User: The target is an HxlR family transcriptional regulator from the Terrabacteria group.

Target sequence: MTRSRARDTNVCGVTAAIAVIDGKWKTALLWLLEPGPCRPGELRRRLPGLSEKVLTQALREMESDGLVHREMHPGMPLKTEYSLTTFGRELSEALAPLSDWGHRRLARITDSSPVT

Starting minibinder sequence: SRDVREYSEALEAFAAAAGRIIGRARRRAEANPGNPALRREYERTERALMRTYREGLRVLGELIEEARRRAAQ

Here is the predicted structure of the unmutated complex.
């Protein structure tokens, strides 16, 4: 009972790299940032269903964990870009086998939809 | 179970990579003792990666239990 709620909260909020439950957005953000810096608007356009609030929260958490850098470029308007830190790139690479496994498992489940 | 085997292999690959990342961060902090930001980075890195690994072990346990339940049907 209490552990189920604590488990959901802890799983979703505590373990940053669990791609299966909460890491969908953070893992996707790591992958989208691998080629180079991106503005938040670009990230949102590539991730349908990701609200600005959820994106901002995810990016702040990733910045707090040392995974991304936030850079503000002078200009009109002021441009904010996010990029991977060295640790962020290393984590993304370390997570690749787990992410690949998750995508393949999801594909098997989707392709194996039961013929009820 | 294929899922259990493949996930376990992926988790081991993660653990090996995590060990290398933590070691590099530790060595960098030790080489620069006058820069406390590097020690904080190392500690943050170790916490995040150890947290990730522990959750990976929990997920592996769930996959094992699922496989055992299927075999018992």
């Amino acid at each position: 009972m209490t552990r189920s709620r604590a488990r959901d909260t802890n799983v979703c909020g505590v373990t940053a790299a669990i791609a299966v439950i909460d890491g969908k957005w953070k893992t996707a953000l790591l992958w989208l940032l691998e080629p180079g810096p991106c503005r938040p608007g670009e990230l949102r356009r590539r991730l349908p269903g990701l609200s600005e609030k959820v994106l901002t929260q995810a990016l702040r958490e990733m910045e707090s964990d040392g995974l991304v850098h936030r850079e503000m470029h002078p200009g009109m308007p002021l441009k904010t870009e996010y990029s991977l830190t060295t640790f962020g790139r290393e984590l993304s690479e370390a997570l690749a086998p787990l992410s690949d496994w998750g995508h393949r498992r999801l594909a098997r489940i989707t392709d194996s939809s039961p013929v009820t | 179970s294929r899922d259990v085997r493949e996930y376990s292999e992926a988790l081991e690959a993660f653990a090996a990579a995590a060990g290398r990342i933590i070691g590099r961060a530790r060595r960098r902090a030790e080489a620069n003792p006058g820069n406390p930001a590097l020690r904080r980075e190392y500690e943050r890195t170790e916490r995040a990666l150890m947290r990730t690994y522990r959750e990976g072990l929990r997920v592996l346990g769930e996959l094992i239990e699922e496989a055992r339940r299927r075999a018992a049907q």

Expert: Every structure and binding verdict here comes from prediction, not measurement.

User: In the binder's first helix, D3 rests on target W101 and forms salt bridges with R105 and R108, while binder E6 grazes W101. Does D3G with E6T make a better binder?

Expert: No, a far worse one is predicted, with no reliable pose. Lost salt bridges or a glycine-loosened helix could be responsible, but neither mutation is isolated.

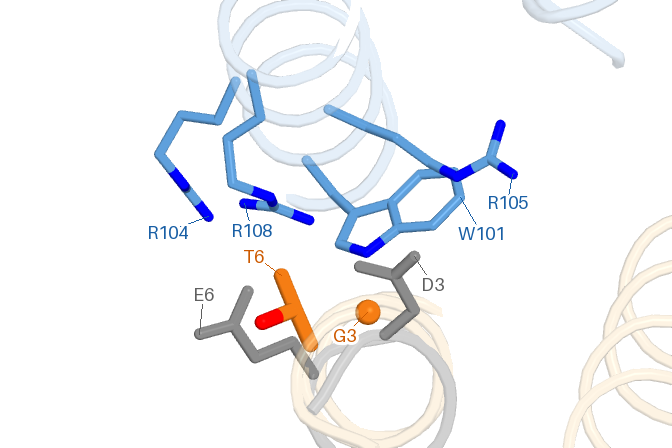
D3G and E6T on the earlier pose near target W101, R105 and R108, with old side chains gray, new ones orange and target residues blue. Each close-up shows one of several predicted models, with close polar atoms joined by dashes; a bond that most other predictions lack is treated as absent in the text.

User: Binder A10 sits against target P97 and L98. Any binding penalty from A10T?

Expert: Yes, a large predicted penalty, and no convincing pose. Threonine's hydroxyl may be unwelcome on this nonpolar patch.

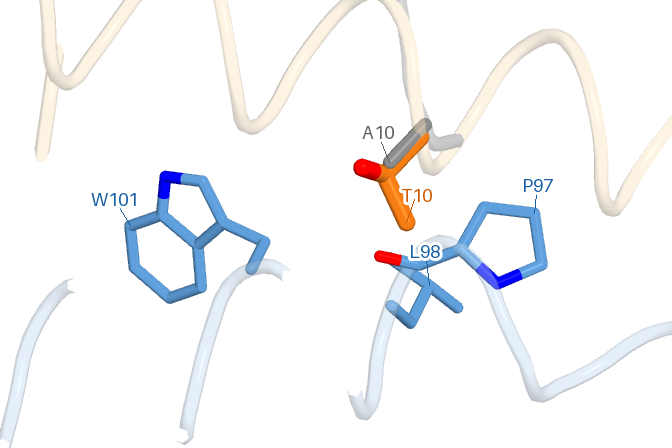
A10T on the earlier pose, near target P97, L98 and W101.

User: T45, in the binder's second helix, touches target F87. T45I: keep or toss?

Expert: Keep; predicted binding improves greatly, and this mutant becomes the reference. I45 still meets F87, the pose shifts, and binder R2 gains contact with target R108. Isoleucine suits an aromatic neighbor, but these contacts hardly explain so large a gain.

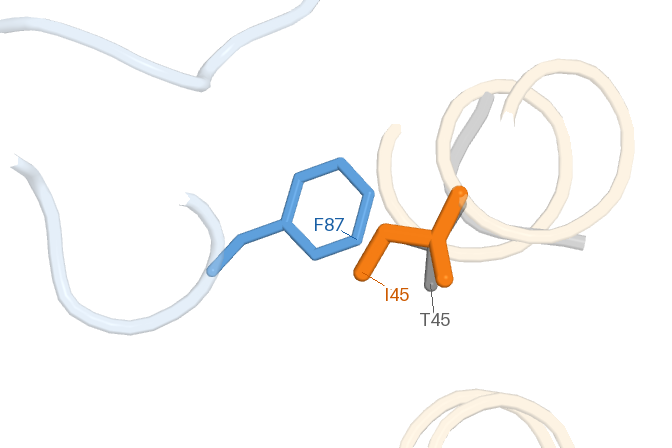
T45I beside target F87.

User: Binder R44 leans on target D65 and hydrogen-bonds to its backbone. Does R44M compromise recognition?

Expert: No, predicted recognition is about the same, so the reference stays. In a shifted pose, M44 touches target D65 and G66, and binder E6 pairs with target R104. A long, flexible chain may matter more here than charge.

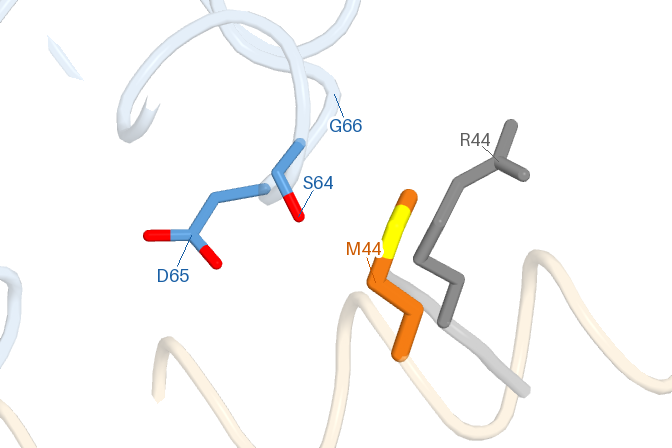
R44M beside target S64, D65 and G66.

User: Binder A13 touches target P97, and binder E55 lies near the similarly charged target D22. Does A13Q with E55Y make a better binder?

Expert: Yes, by prediction it does, and both enter the reference. The pose shifts, with Q13 still on P97 and Y55 brushing target A19. Relief of charge repulsion is plausible, though the credit cannot be divided.

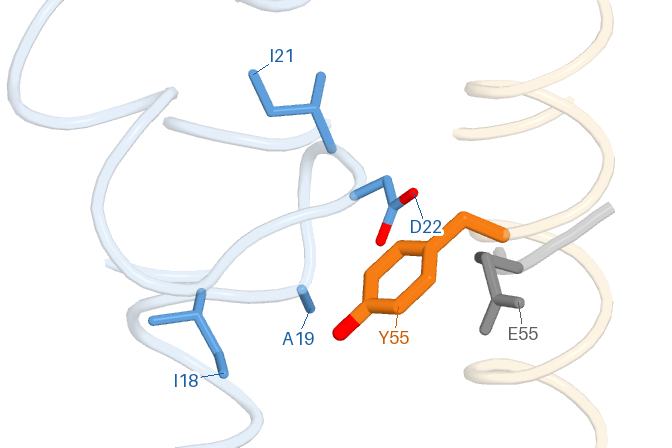
E55Y near target A19, I21 and D22.

User: Binder R44 now lies against target D65 and G66. Any penalty from R44H?

Expert: Yes, a heavy one is predicted. H44 hydrogen-bonds to the backbone of target S64 but gives up that packing. Its short, rigid ring probably cannot lie where arginine or methionine does.

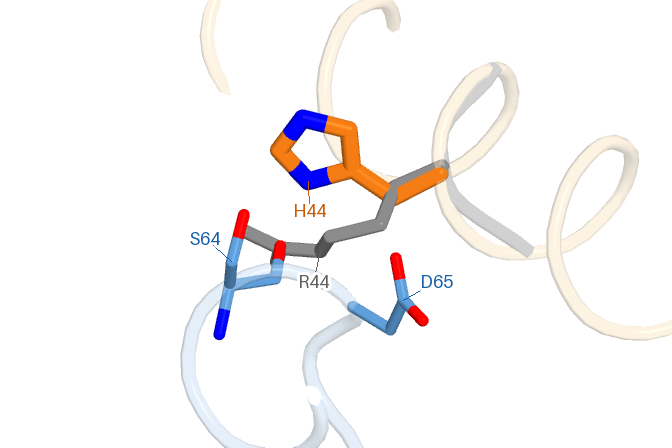
R44H near target S64 and D65, with the old binder laid onto the new pose.

User: And R44G, at that same contact: keep or toss?

Expert: Toss; predicted binding worsens. G44 makes no lasting contact, although binder E6 gains a salt bridge to target R104. This again suggests that the position needs reach.

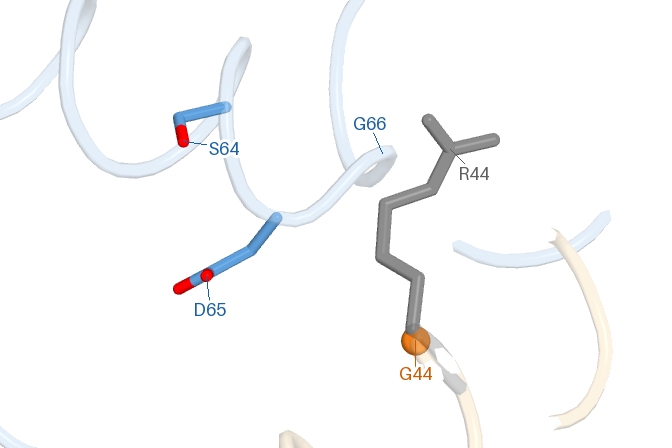
R44G near target S64, D65 and G66.

User: Binder A48 touches target F87. Does A48V compromise recognition?

Expert: No, predicted recognition improves, and V48 joins the reference. It contacts both F87 and target D65, so its extra methyl groups likely fill space between them.

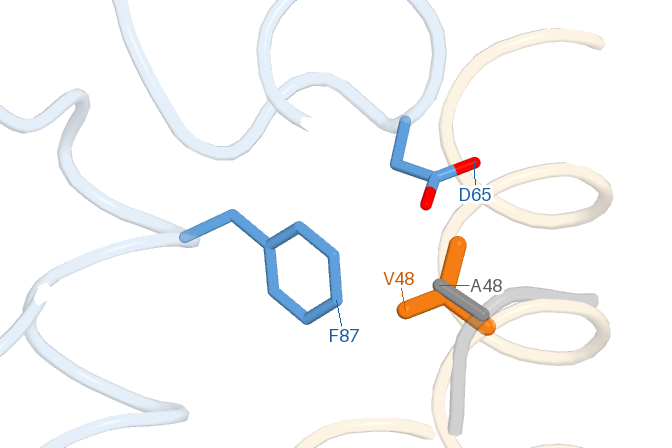
A48V with target D65 and F87.

User: Binder G19, in the first helix, has no stable target contact. Does G19E make a better binder?

Expert: No, it is predicted to be about the same, and G19 stays. E19 also makes no stable contact, which probably explains the indifference.

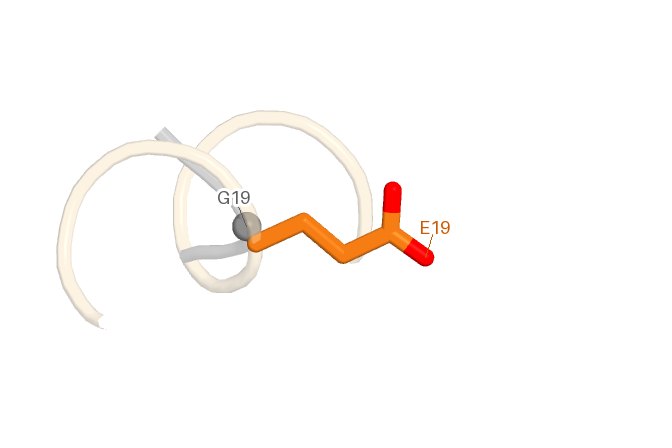
G19E, with no target residue close enough to draw.

User: Binder D3 touches target W101 and bridges to R105 and R108, while binder R24 pairs with target E90. Any penalty from D3P with R24V?

Expert: None predicted, and no bonus, so neither is kept. Those salt bridges vanish and V24 loses touch, but P3 meets R105 and makes a backbone hydrogen bond to W101. Binder V59 reaches target A16, and binder R2 no longer crowds R108's charge. Gains may offset losses, and proline is often tolerated near a helix's start.

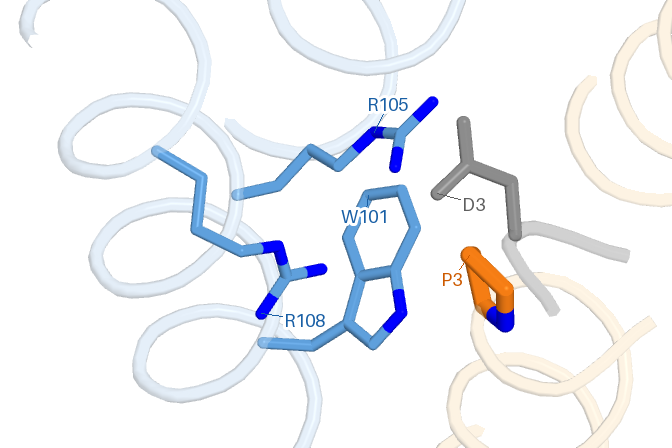
D3P near target W101, R105 and R108.

User: Binder I45 rests on target F87. I45W: keep or toss?

Expert: Toss; modelled binding worsens. W45 still touches F87, but binder I21 loses that contact and binder Y55 loses target V20. The bulky ring probably disturbs the wider fit.

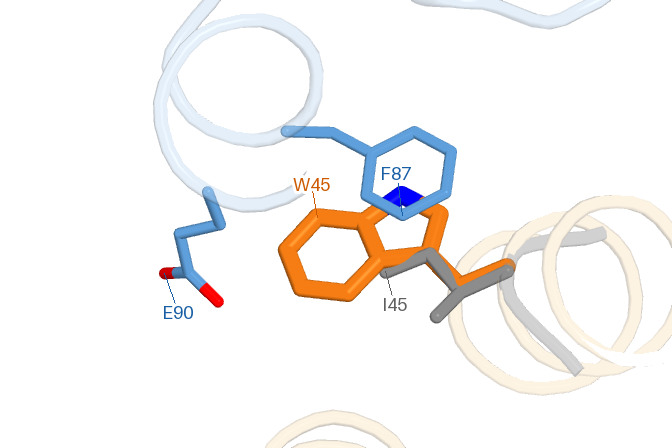
I45W near target F87 and E90.

User: Binder T52 touches target I21. Binder Y55 covers target A19, V20 and I21 and hydrogen-bonds to A19's backbone. Does T52I with Y55K compromise recognition?

Expert: No, predicted recognition is essentially unaffected, and the reference stands. I52 reaches target V20, I21 and L91, while K55 only skims A19 and I21. Binder D3 adds a backbone hydrogen bond to target W101. Better packing at one position may balance poorer packing at the other.

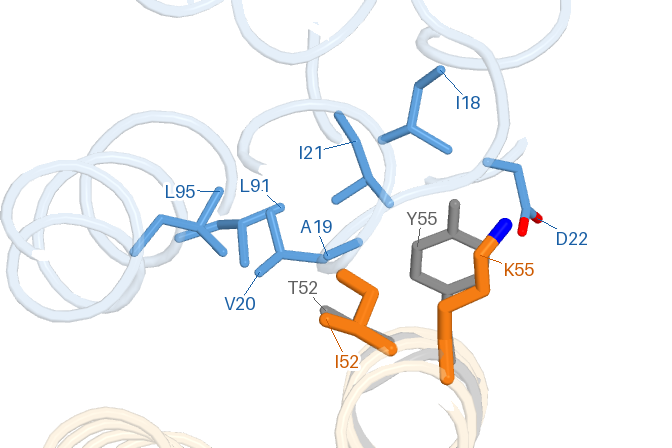
T52I and Y55K near target A19, V20, I21 and L91.

User: Binder A10 still sits on target P97 and L98. Does A10V make a better binder?

Expert: No, the prediction hardly changes, so A10 stays. V10 adds target W101, which binder E6 now hydrogen-bonds to, while binder L11 loses L98. Valine is shaped like threonine, suggesting that polarity was the earlier problem, although the reference has changed since.

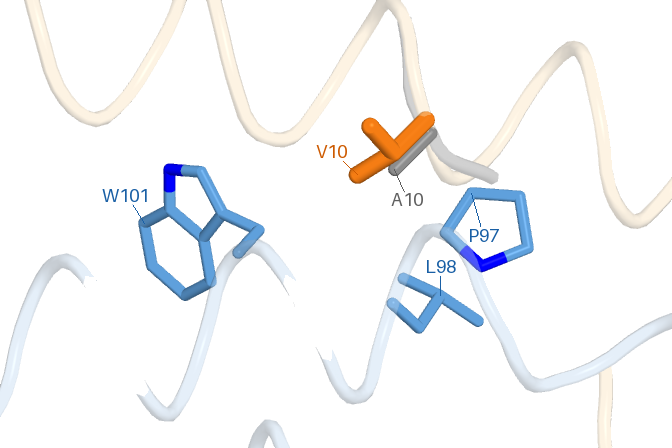
A10V beside target P97, L98 and W101.

User: Back to binder I45, on target F87. Any penalty from I45S?

Expert: None predicted, and no bonus either; I45 remains. S45 still touches F87, so hydrophobicity alone cannot explain isoleucine's earlier advantage over threonine. Perhaps binder V48 now secures this patch, but the contacts leave that unsettled.

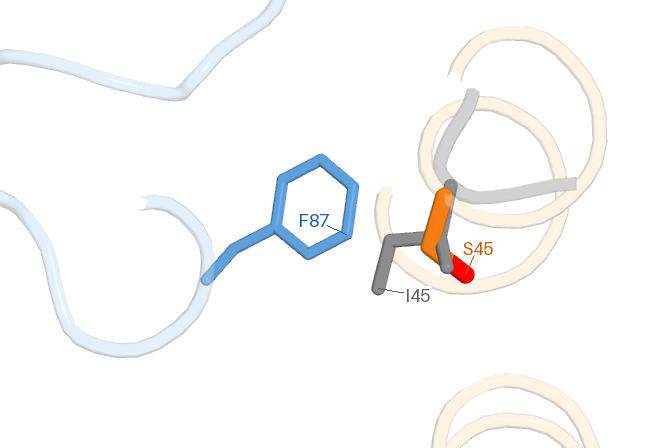
I45S beside target F87.

User: Binder N35, in a loop, has no regular target partner, and binder T52 touches target I21. N35D with T52I: keep or toss?

Expert: Either; predicted binding is about the same, and the reference is unchanged. D35 finds no partner, while I52 keeps I21 and adds target L91. That extra packing seems to bring little.

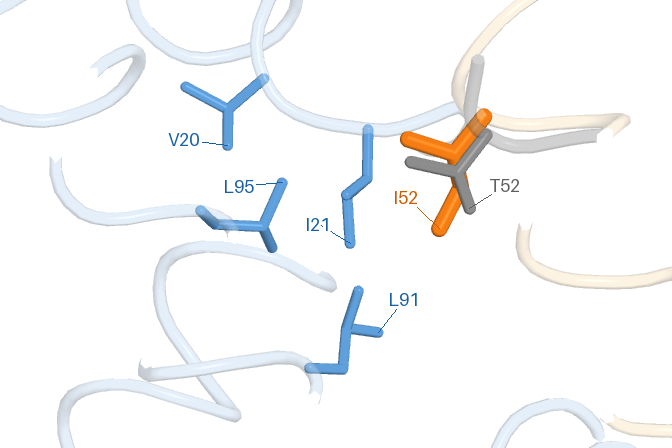
T52I near target V20, I21, L91 and L95.

User: Binder Y55 spans target A19, V20 and I21, with its hydrogen bond to A19. Does Y55M compromise recognition?

Expert: No, computed recognition holds level, and Y55 stays. M55 touches A19 and V20 without the hydrogen bond, so neither that bond nor the aromatic ring appears essential.

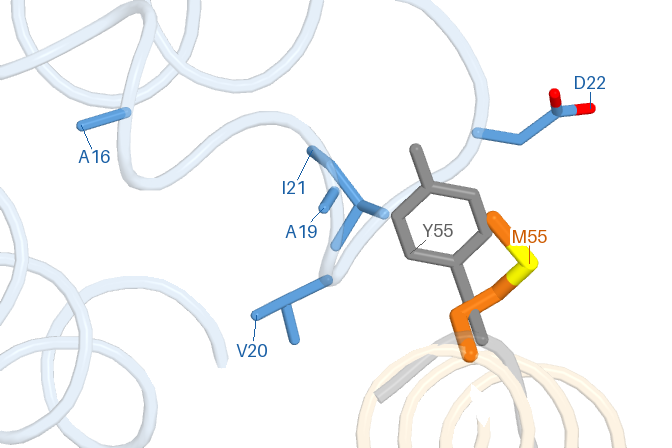
Y55M near target A19, V20, I21 and D22.

User: Binder R2 touches target R108 despite their like charges. Does R2W make a better binder?

Expert: No, it is predicted to be no different and is not kept. W2 has no steady partner, so losing the repulsion and losing the packing may cancel out.

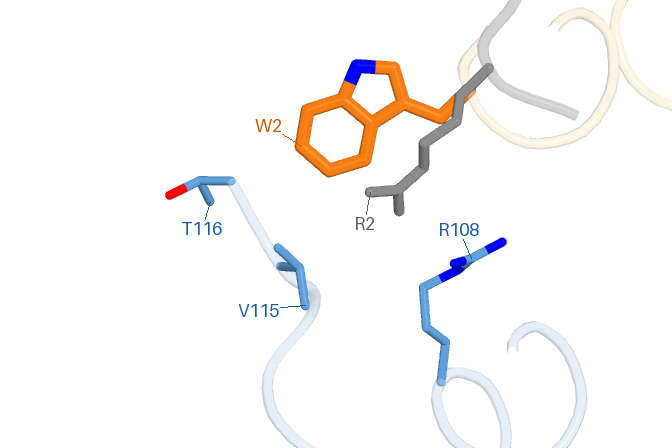
R2W with target R108, V115 and T116.

User: Which design ranks best overall?

Expert: The reference carrying A13Q, T45I, A48V and E55Y, which has a confidently modelled interface and is predicted to bind far better than the start.

Its sequence: SRDVREYSEALEQFAAAAGRIIGRARRRAEANPGNPALRREYERIERVLMRTYRYGLRVLGELIEEARRRAAQ

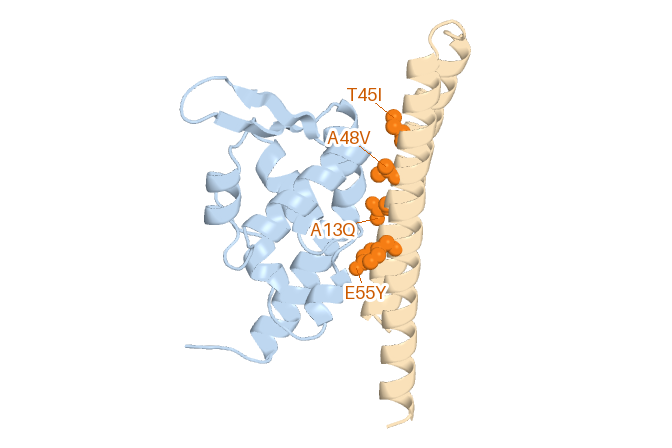
The whole final complex, with the target pale blue, the binder pale orange and side chains that differ from the start as orange spheres.

User: What does this target want from a binder?

Expert: The predictions favor two helices presenting a largely nonpolar face. On the first, binder Y7, A10, L11, F14 and A17 cover the target stretch from L91 to W101. Of these, only position 10 is varied, and it accepts alanine or valine. Binder I21, I45, V48 and L49 surround target F87, where valine beats alanine at 48, and isoleucine or serine serves at 45 once V48 is present.

Binder position 44 favors a long, flexible arginine or methionine against target D65 and G66. Position 55 takes tyrosine or methionine against target A19 and V20, and an acid there, near target D22, is probably best avoided. The salt bridges from binder D3 and R24 appear replaceable when other contacts form.

The predictions disfavor threonine at binder position 10, histidine or glycine at 44, tryptophan or the original threonine at 45, and D3G combined with E6T.